User: What is the target, and where does the binder sit?

The target sequence is MRKLFYVFYTCWIRKNFKQMNGIVKSPIFLCGGKYISIGQNTIIGRNVCLQCWDKYKNESFYPELSIGHNSSVRDDGHITCCNKILIGNGVRIGPKVLITDNSHGASTRELLELNPIERPLFSKGPVIIEDNVWIGEKASIMPNVKIGKGAIIGANSVVTKDVSSYSIVGGNPARVLKQL

The starting binder, a 73-residue minibinder, is SDNPIYFDGEDFDPEEFKKIFELLLGKNPEKAYKRLKKIIEKYAKKVSPEIYEMMKDFLKEFKEDPNIFLKYV

Computed backbone of the complex, before any changes:
Amino acid sequence: MRKLFYVFYTCWIRKNFKQMNGIVKSPIFLCGGKYISIGQNTIIGRNVCLQCWDKYKNESFYPELSIGHNSSVRDDGHITCCNKILIGNGVRIGPKVLITDNSHGASTRELLELNPIERPLFSKGPVIIEDNVWIGEKASIMPNVKIGKGAIIGANSVVTKDVSSYSIVGGNPARVLKQL
Amino acid sequence: SDNPIYFDGEDFDPEEFKKIFELLLGKNPEKAYKRLKKIIEKYAKKVSPEIYEMMKDFLKEFKEDPNIFLKYV
């Protein structure tokens, strides 16, 4: 029974997290787990990548990644943090979703002269996902975005701006489809 | 800073862990420990030295407090 296996798996790896009160389905790719807190009854799906960068090249960061209670990150999700990503309670994150508070560098002429891999890591601002948000499969949540309580993010959407509570957004870039 | 760690779980047989859980519910933690130790030793050659040390640390913790799994049930 794979459910019991995930209990043992989670117990085995739990000390690699700041706090792990949920369940991790194997396998997981983990970077900077000492900055990552996972609430009770939260499920991290298979092949999820959770990254907190406290250093990149010659720069230091103070990342915080937290996921509240009764939430989920479905299979193949990727959350990458160098600043702050706060995910609330009852949040459902669909498969293959990207959540990032960072990118490689500001868009200046000097930085664009560099090979992309040599550009520094930069965060425009935190990502805040409030309670009971539902993020559809393959959506991307970009830096400096607050998603209000109960919002719905359509599949394959690219969210570049704040999303009001109880609204439905979709598309690339995402726009309001309905305000409830 | 921490190096990235990939925690593979695909080589484990879930049915071996089912028996450990049954032994814990039946209040037989010594047999549960012996089974877990055997599983970990089986995987010693299949994982990196770093991962194996983490498994051994977990085995020691389990011996001292077998009820750690029950907190997640």

Reply: The target is a Bacteroidales protein containing a maltose/galactoside acetyltransferase domain. The site spans its N-terminal helix, rich in aromatics such as F5, F8, Y9 and W12, the strand from I28 to C31, and nearby loops. The binder pairs a short strand with that strand and lays its helices against the target helix. Every structure and outcome here is a computed prediction, with no assay behind it.

User: The first candidate is P14T. Binder P14, in the first helix, rests against target R2. How does it do?

Reply: It scores far below the starting design and has no reliable pose. Proline's rigidity may help set up this helix, though the contacts don't establish that.

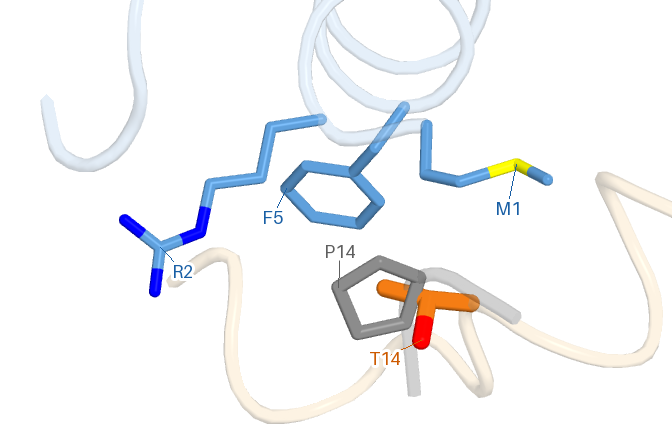
Binder P14T near target M1, R2 and F5, with the old side chain gray, the new one orange and target residues blue. Dashes in these pictures mark polar contacts in a single prediction; the discussion ignores those that don't recur across predictions.

User: What about F69V? Binder F69, in the fourth helix, touches target V7, F8 and C11.

Reply: This ranks better and becomes the best design so far. Valine keeps target F8 and C11 but gives up V7. The binder strand also shifts its contacts: D8 gains a backbone hydrogen bond to target S26, while F7 loses its bond to target I28. A smaller hydrophobic side chain may let the helices settle together more easily.

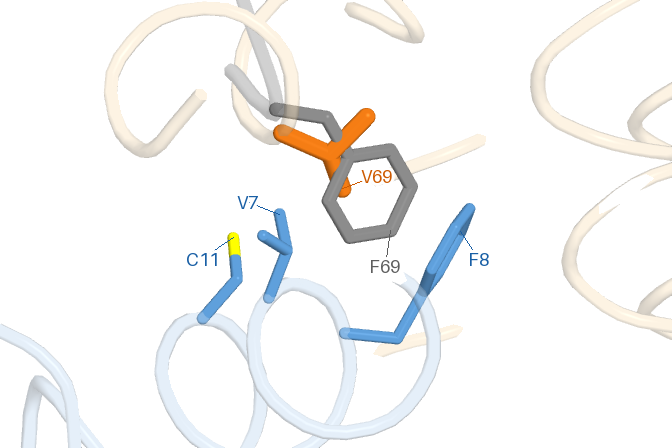
Binder F69V beside target V7, F8 and C11.

User: Next, N3E and P4Q are added in the binder's opening loop. N3 only grazes target L30, and P4 lies against target F29.

Reply: The pair outperforms the best design so far by a wide margin in silico, and both carry forward. Binder Q4 meets target C31, and binder F7 regains its backbone bond to target I28, although the bond to target S26 goes. Binder E3 sits near the like-charged target D54, which hardly explains a gain. Removing proline may ease strand pairing, but neither mutation is tested alone.

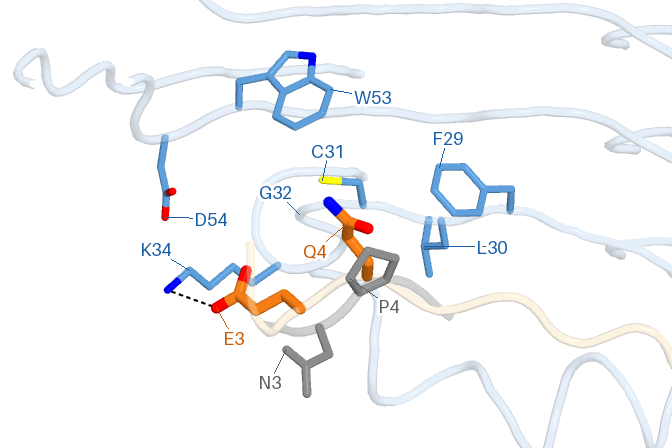
Binder N3E and P4Q near target F29, L30, C31 and D54.

User: And D2N, F7Y and G9V together? Binder D2 has no stable contact, and G9 merely brushes the target. Binder F7 touches target Y9, W12 and I13, with backbone hydrogen bonds to Y9 and I28.

Reply: The candidate scores above its parent, so all three join the best design so far. Binder N2 nestles against target C31, W53, D54 and K55, hydrogen bonding to the backbone of the last two. Binder Y7 keeps its backbone bonds, contacts target I13, I28 and L30, and hydrogen bonds to N16. Binder V9 covers target F5, Y9 and W12 and makes a backbone bond to S26. Shedding a negative charge near target D54, adding a hydroxyl and covering aromatic rings could each contribute.

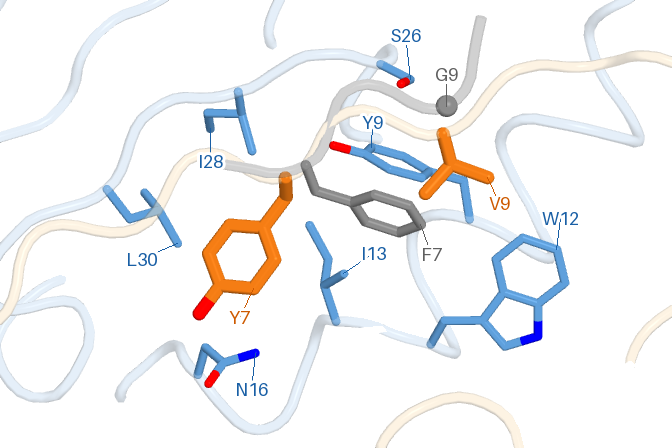
Binder F7Y and G9V among target Y9, W12, I13, N16, S26, I28 and L30.

User: How do D11G and V69L fare? Binder D11 now touches target F5, and V69 touches target F8.

Reply: They rank much worse and are dropped. Binder L69 reaches target F8 and C11, but G11 makes no lasting contact, and binder V9 loses its bond to target S26. Glycine may loosen the loop, or leucine may crowd the helix.

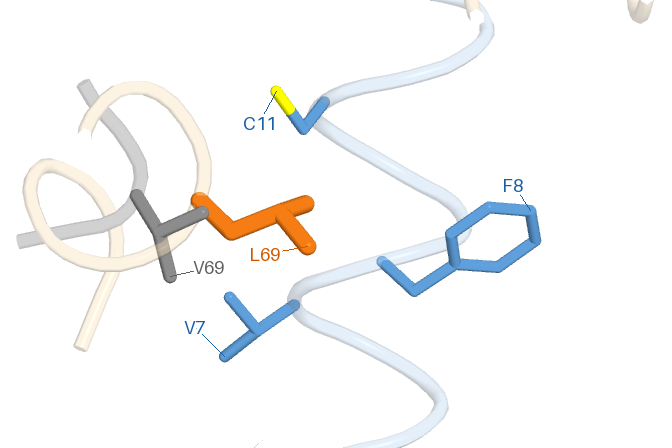
Binder V69L beside target V7, F8 and C11.

User: Consider Y6H, D11S and F17Q. Binder Y6 lies on target P27 and F29, D11 on target F5, and F17 on target F5, F8 and W12.

Reply: This set underperforms badly in silico, with no dependable placement. Two large aromatics give way to more polar side chains, which plausibly suits these greasy surfaces poorly, but the serine could also be responsible.

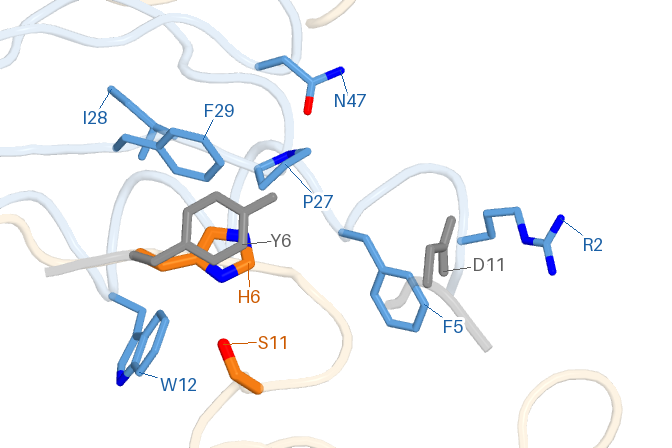
Binder Y6H and D11S near target F5, W12, P27 and F29.

User: What happens with F17W alone, where the binder's phenylalanine meets target F5, F8 and W12?

Reply: It scores well below the best design so far. Tryptophan retains only target F5, and binder N2 loses its bond to the backbone of target D54. The larger ring probably cannot fit where phenylalanine does, so aromatic character alone seems insufficient.

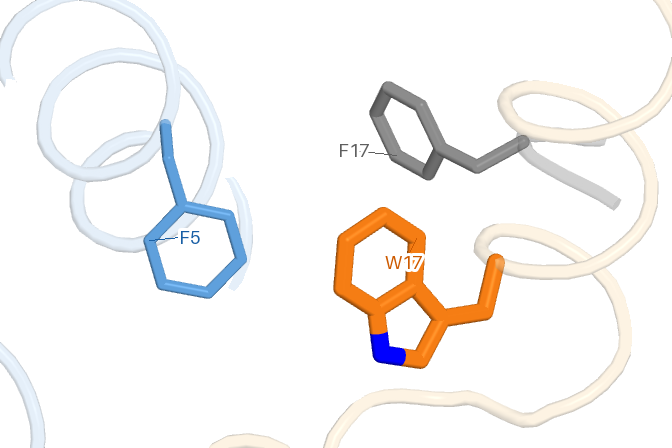
Binder F17W beside target F5, with the old binder laid onto the new pose.

User: Then V9I? Binder V9 covers target F5, Y9 and W12 and bonds to S26.

Reply: The ranking is far worse, although isoleucine keeps all those contacts. Elsewhere, binder Y7 stops packing against target N16, binder D11 leaves target F5, and binder Y43 leaves target W12, while a few other contacts form. The extra carbon may displace its neighbors, but the contacts don't fully explain so large a drop.

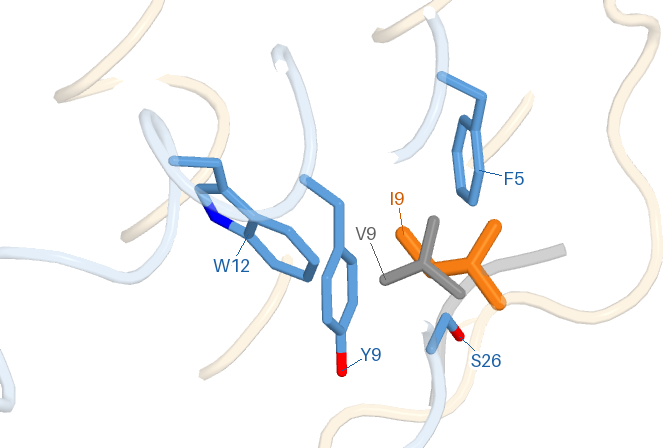
Binder V9I among target F5, Y9, W12 and S26.

User: Another candidate combines Y7K, Y43L and I68V. Binder Y7 sits among target I13, N16, I28 and L30, Y43 touches target W12, and I68 scarcely reaches target R14.

Reply: It falls far below the best design so far, and no convincing pose emerges. Lysine would put a charge into a largely hydrophobic pocket, a likely cost, though the other two mutations may share the blame.

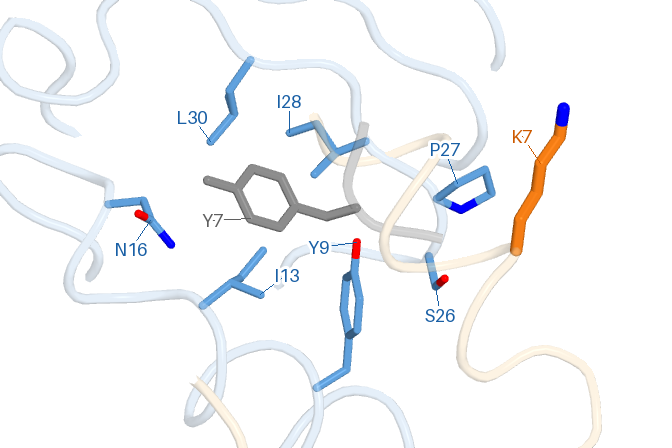
Binder Y7K near target I13, N16, I28 and L30, with the variant laid onto the earlier design's pose.

User: What of Y7F with Y72I? Binder Y7 hydrogen bonds to target N16. Binder Y72 contacts target T10, C11, R14 and N21 and bonds to the backbone of M20.

Reply: Together they rank a great deal worse. Binder F7 keeps the pocket and its backbone bonds but loses the hydrogen bond to target N16. Binder I72 touches just target V7 and C11, losing the M20 bond. Both tyrosines seem to combine packing with polar anchoring, but their effects can't be separated here.

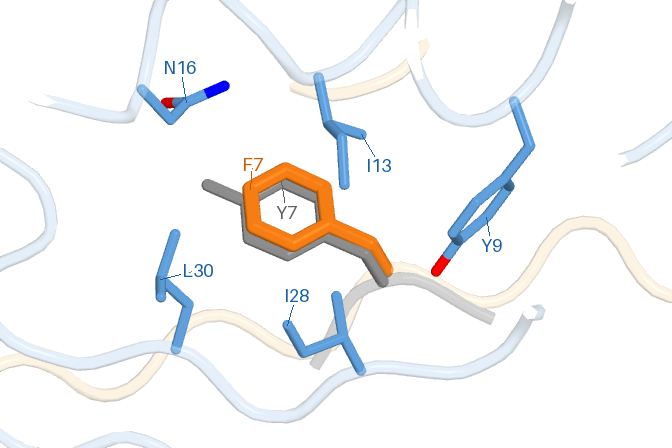
Binder Y7F among target Y9, I13, N16, I28 and L30.

User: And I5W with Y72W? Binder I5 pairs backbone to backbone with target L30, and Y72 has the contacts just described.

Reply: In silico, this underperforms severely and has no trustworthy pose. Tryptophan might disturb the strand pairing at position 5, or fail to reproduce tyrosine's fit and hydrogen bond at 72.

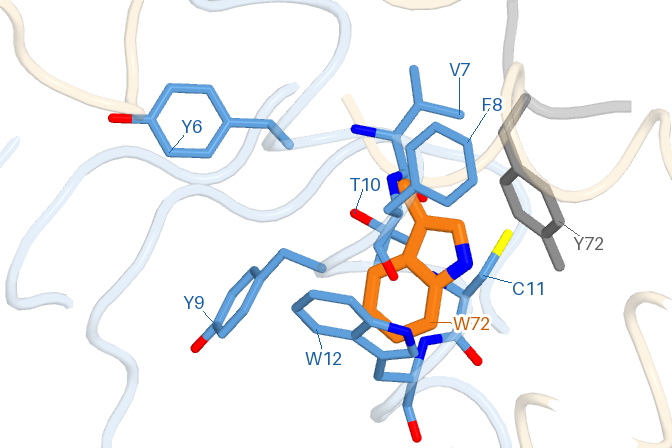
Binder Y72W near target V7, T10 and C11, with the variant laid onto the earlier design's pose.

User: How about N2V? Binder N2 touches target C31, W53, D54 and K55, bonding to the backbone of the last two.

Reply: That single mutation scores far lower and leaves the binder's placement uncertain. Valine's side chain cannot hydrogen bond, which suggests that asparagine's amide helps pin down this end of the binder.

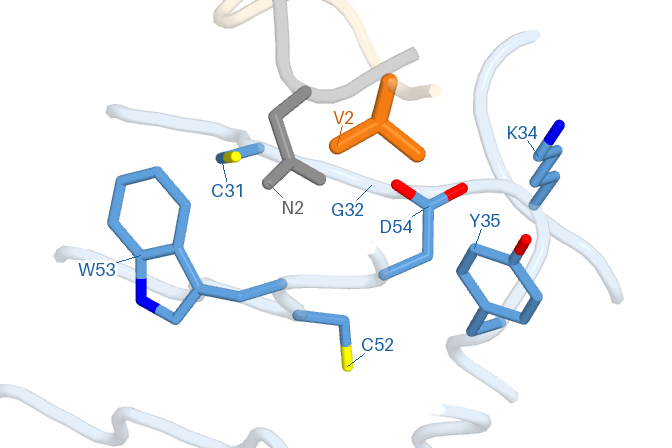
Binder N2V near target C31, W53 and D54.

User: Now E10D with F17Q. Binder E10 barely reaches target F5, while F17 meets target F5, F8 and W12.

Reply: This ranks far worse too, without a reliable pose. Both candidates containing F17Q fare poorly, consistent with a need for phenylalanine's hydrophobic ring, though each carries other mutations.

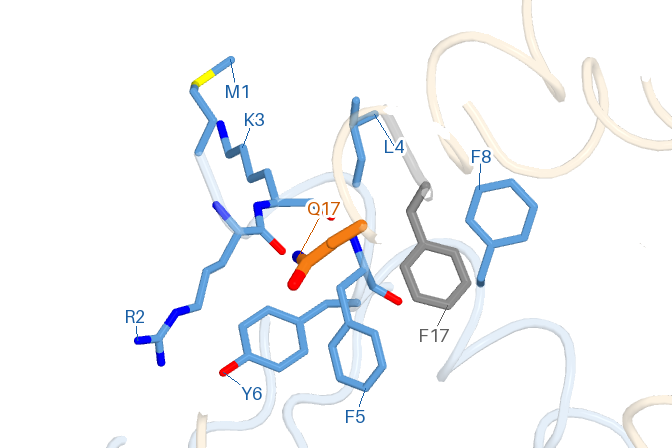
Binder F17Q near target L4, F5 and F8, with the variant laid onto the earlier design's pose.

User: What does D11M do by itself, where the binder's aspartate touches target F5?

Reply: It scores far below the best design so far, and the model cannot place it with confidence. Candidates with glycine, serine or methionine here all lose heavily, although only methionine is tested alone. Aspartate may shape the binder loop or complement nearby target R2, but its contact with F5 doesn't explain the effect.

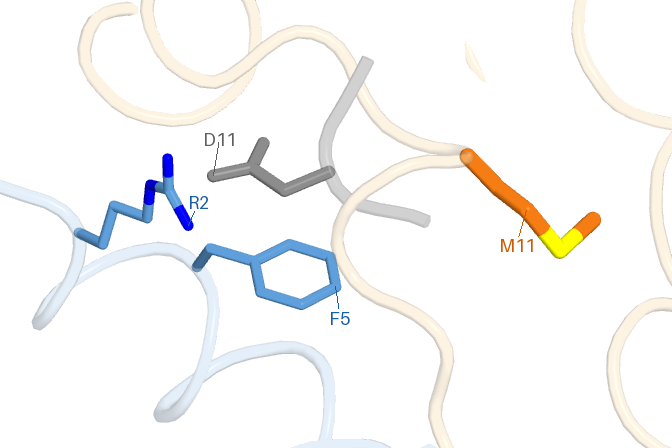
Binder D11M near target R2 and F5, with the variant laid onto the earlier design's pose.

User: And Y6W with K18R? Binder Y6 rests on target P27 and F29, and K18 on target L4.

Reply: The pair ranks much worse. Both new residues keep those contacts, and binder R18 adds target M1, but binder Y43 loses target W12 and binder M54 loses target N16. Extra bulk may shift the binder, though the contacts give no clear cause.

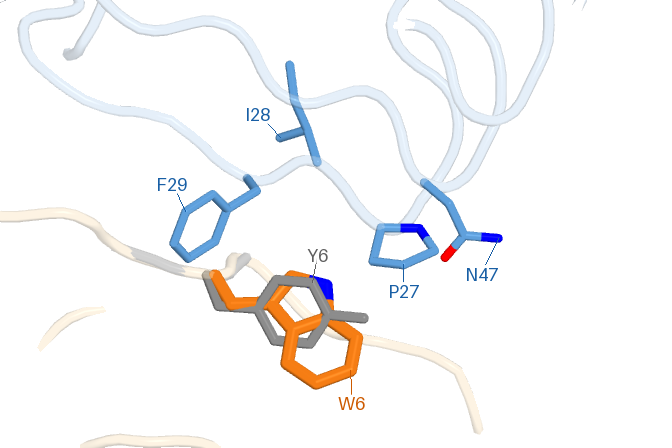
Binder Y6W beside target P27, I28, F29 and N47.

User: Which design comes out best overall?

Reply: The one carrying D2N, N3E, P4Q, F7Y, G9V and F69V. It ranks far better than the start, and its interface is predicted with confidence.

Its sequence is SNEQIYYDVEDFDPEEFKKIFELLLGKNPEKAYKRLKKIIEKYAKKVSPEIYEMMKDFLKEFKEDPNIVLKYV

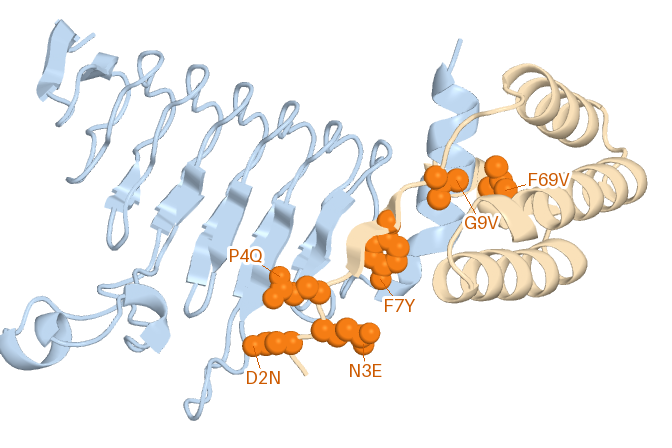
The final complex, with the target pale blue, the binder pale orange and side chains that differ from the start as orange spheres.

User: So what does this target want from a binder?

Reply: The predictions favor a strand whose backbone pairs with target I28 and L30 through binder positions 7 and 5. Around it, they favor asparagine at 2 for the backbone of target D54 and K55, tyrosine at 6 over target P27 and F29, and tyrosine at 7 reaching target N16. Binder E3 and Q4 are favored as a pair.

Along the target helix, they favor closely fitting hydrophobic side chains: binder V9 and F17 against the aromatic face, and the small V69 against target F8. Binder Y72 anchors to target M20, while binder F58 on target C11 and W12, and binder E61 pairing with target R14 and K15, persist but are never varied.

They argue against enlarging binder V9 or F17, replacing N2 with a hydrophobic residue, or disturbing D11 and P14 despite their modest contacts. Polar or charged replacements at binder positions 7 and 17 also look unfavorable, though that evidence comes only from combined mutations.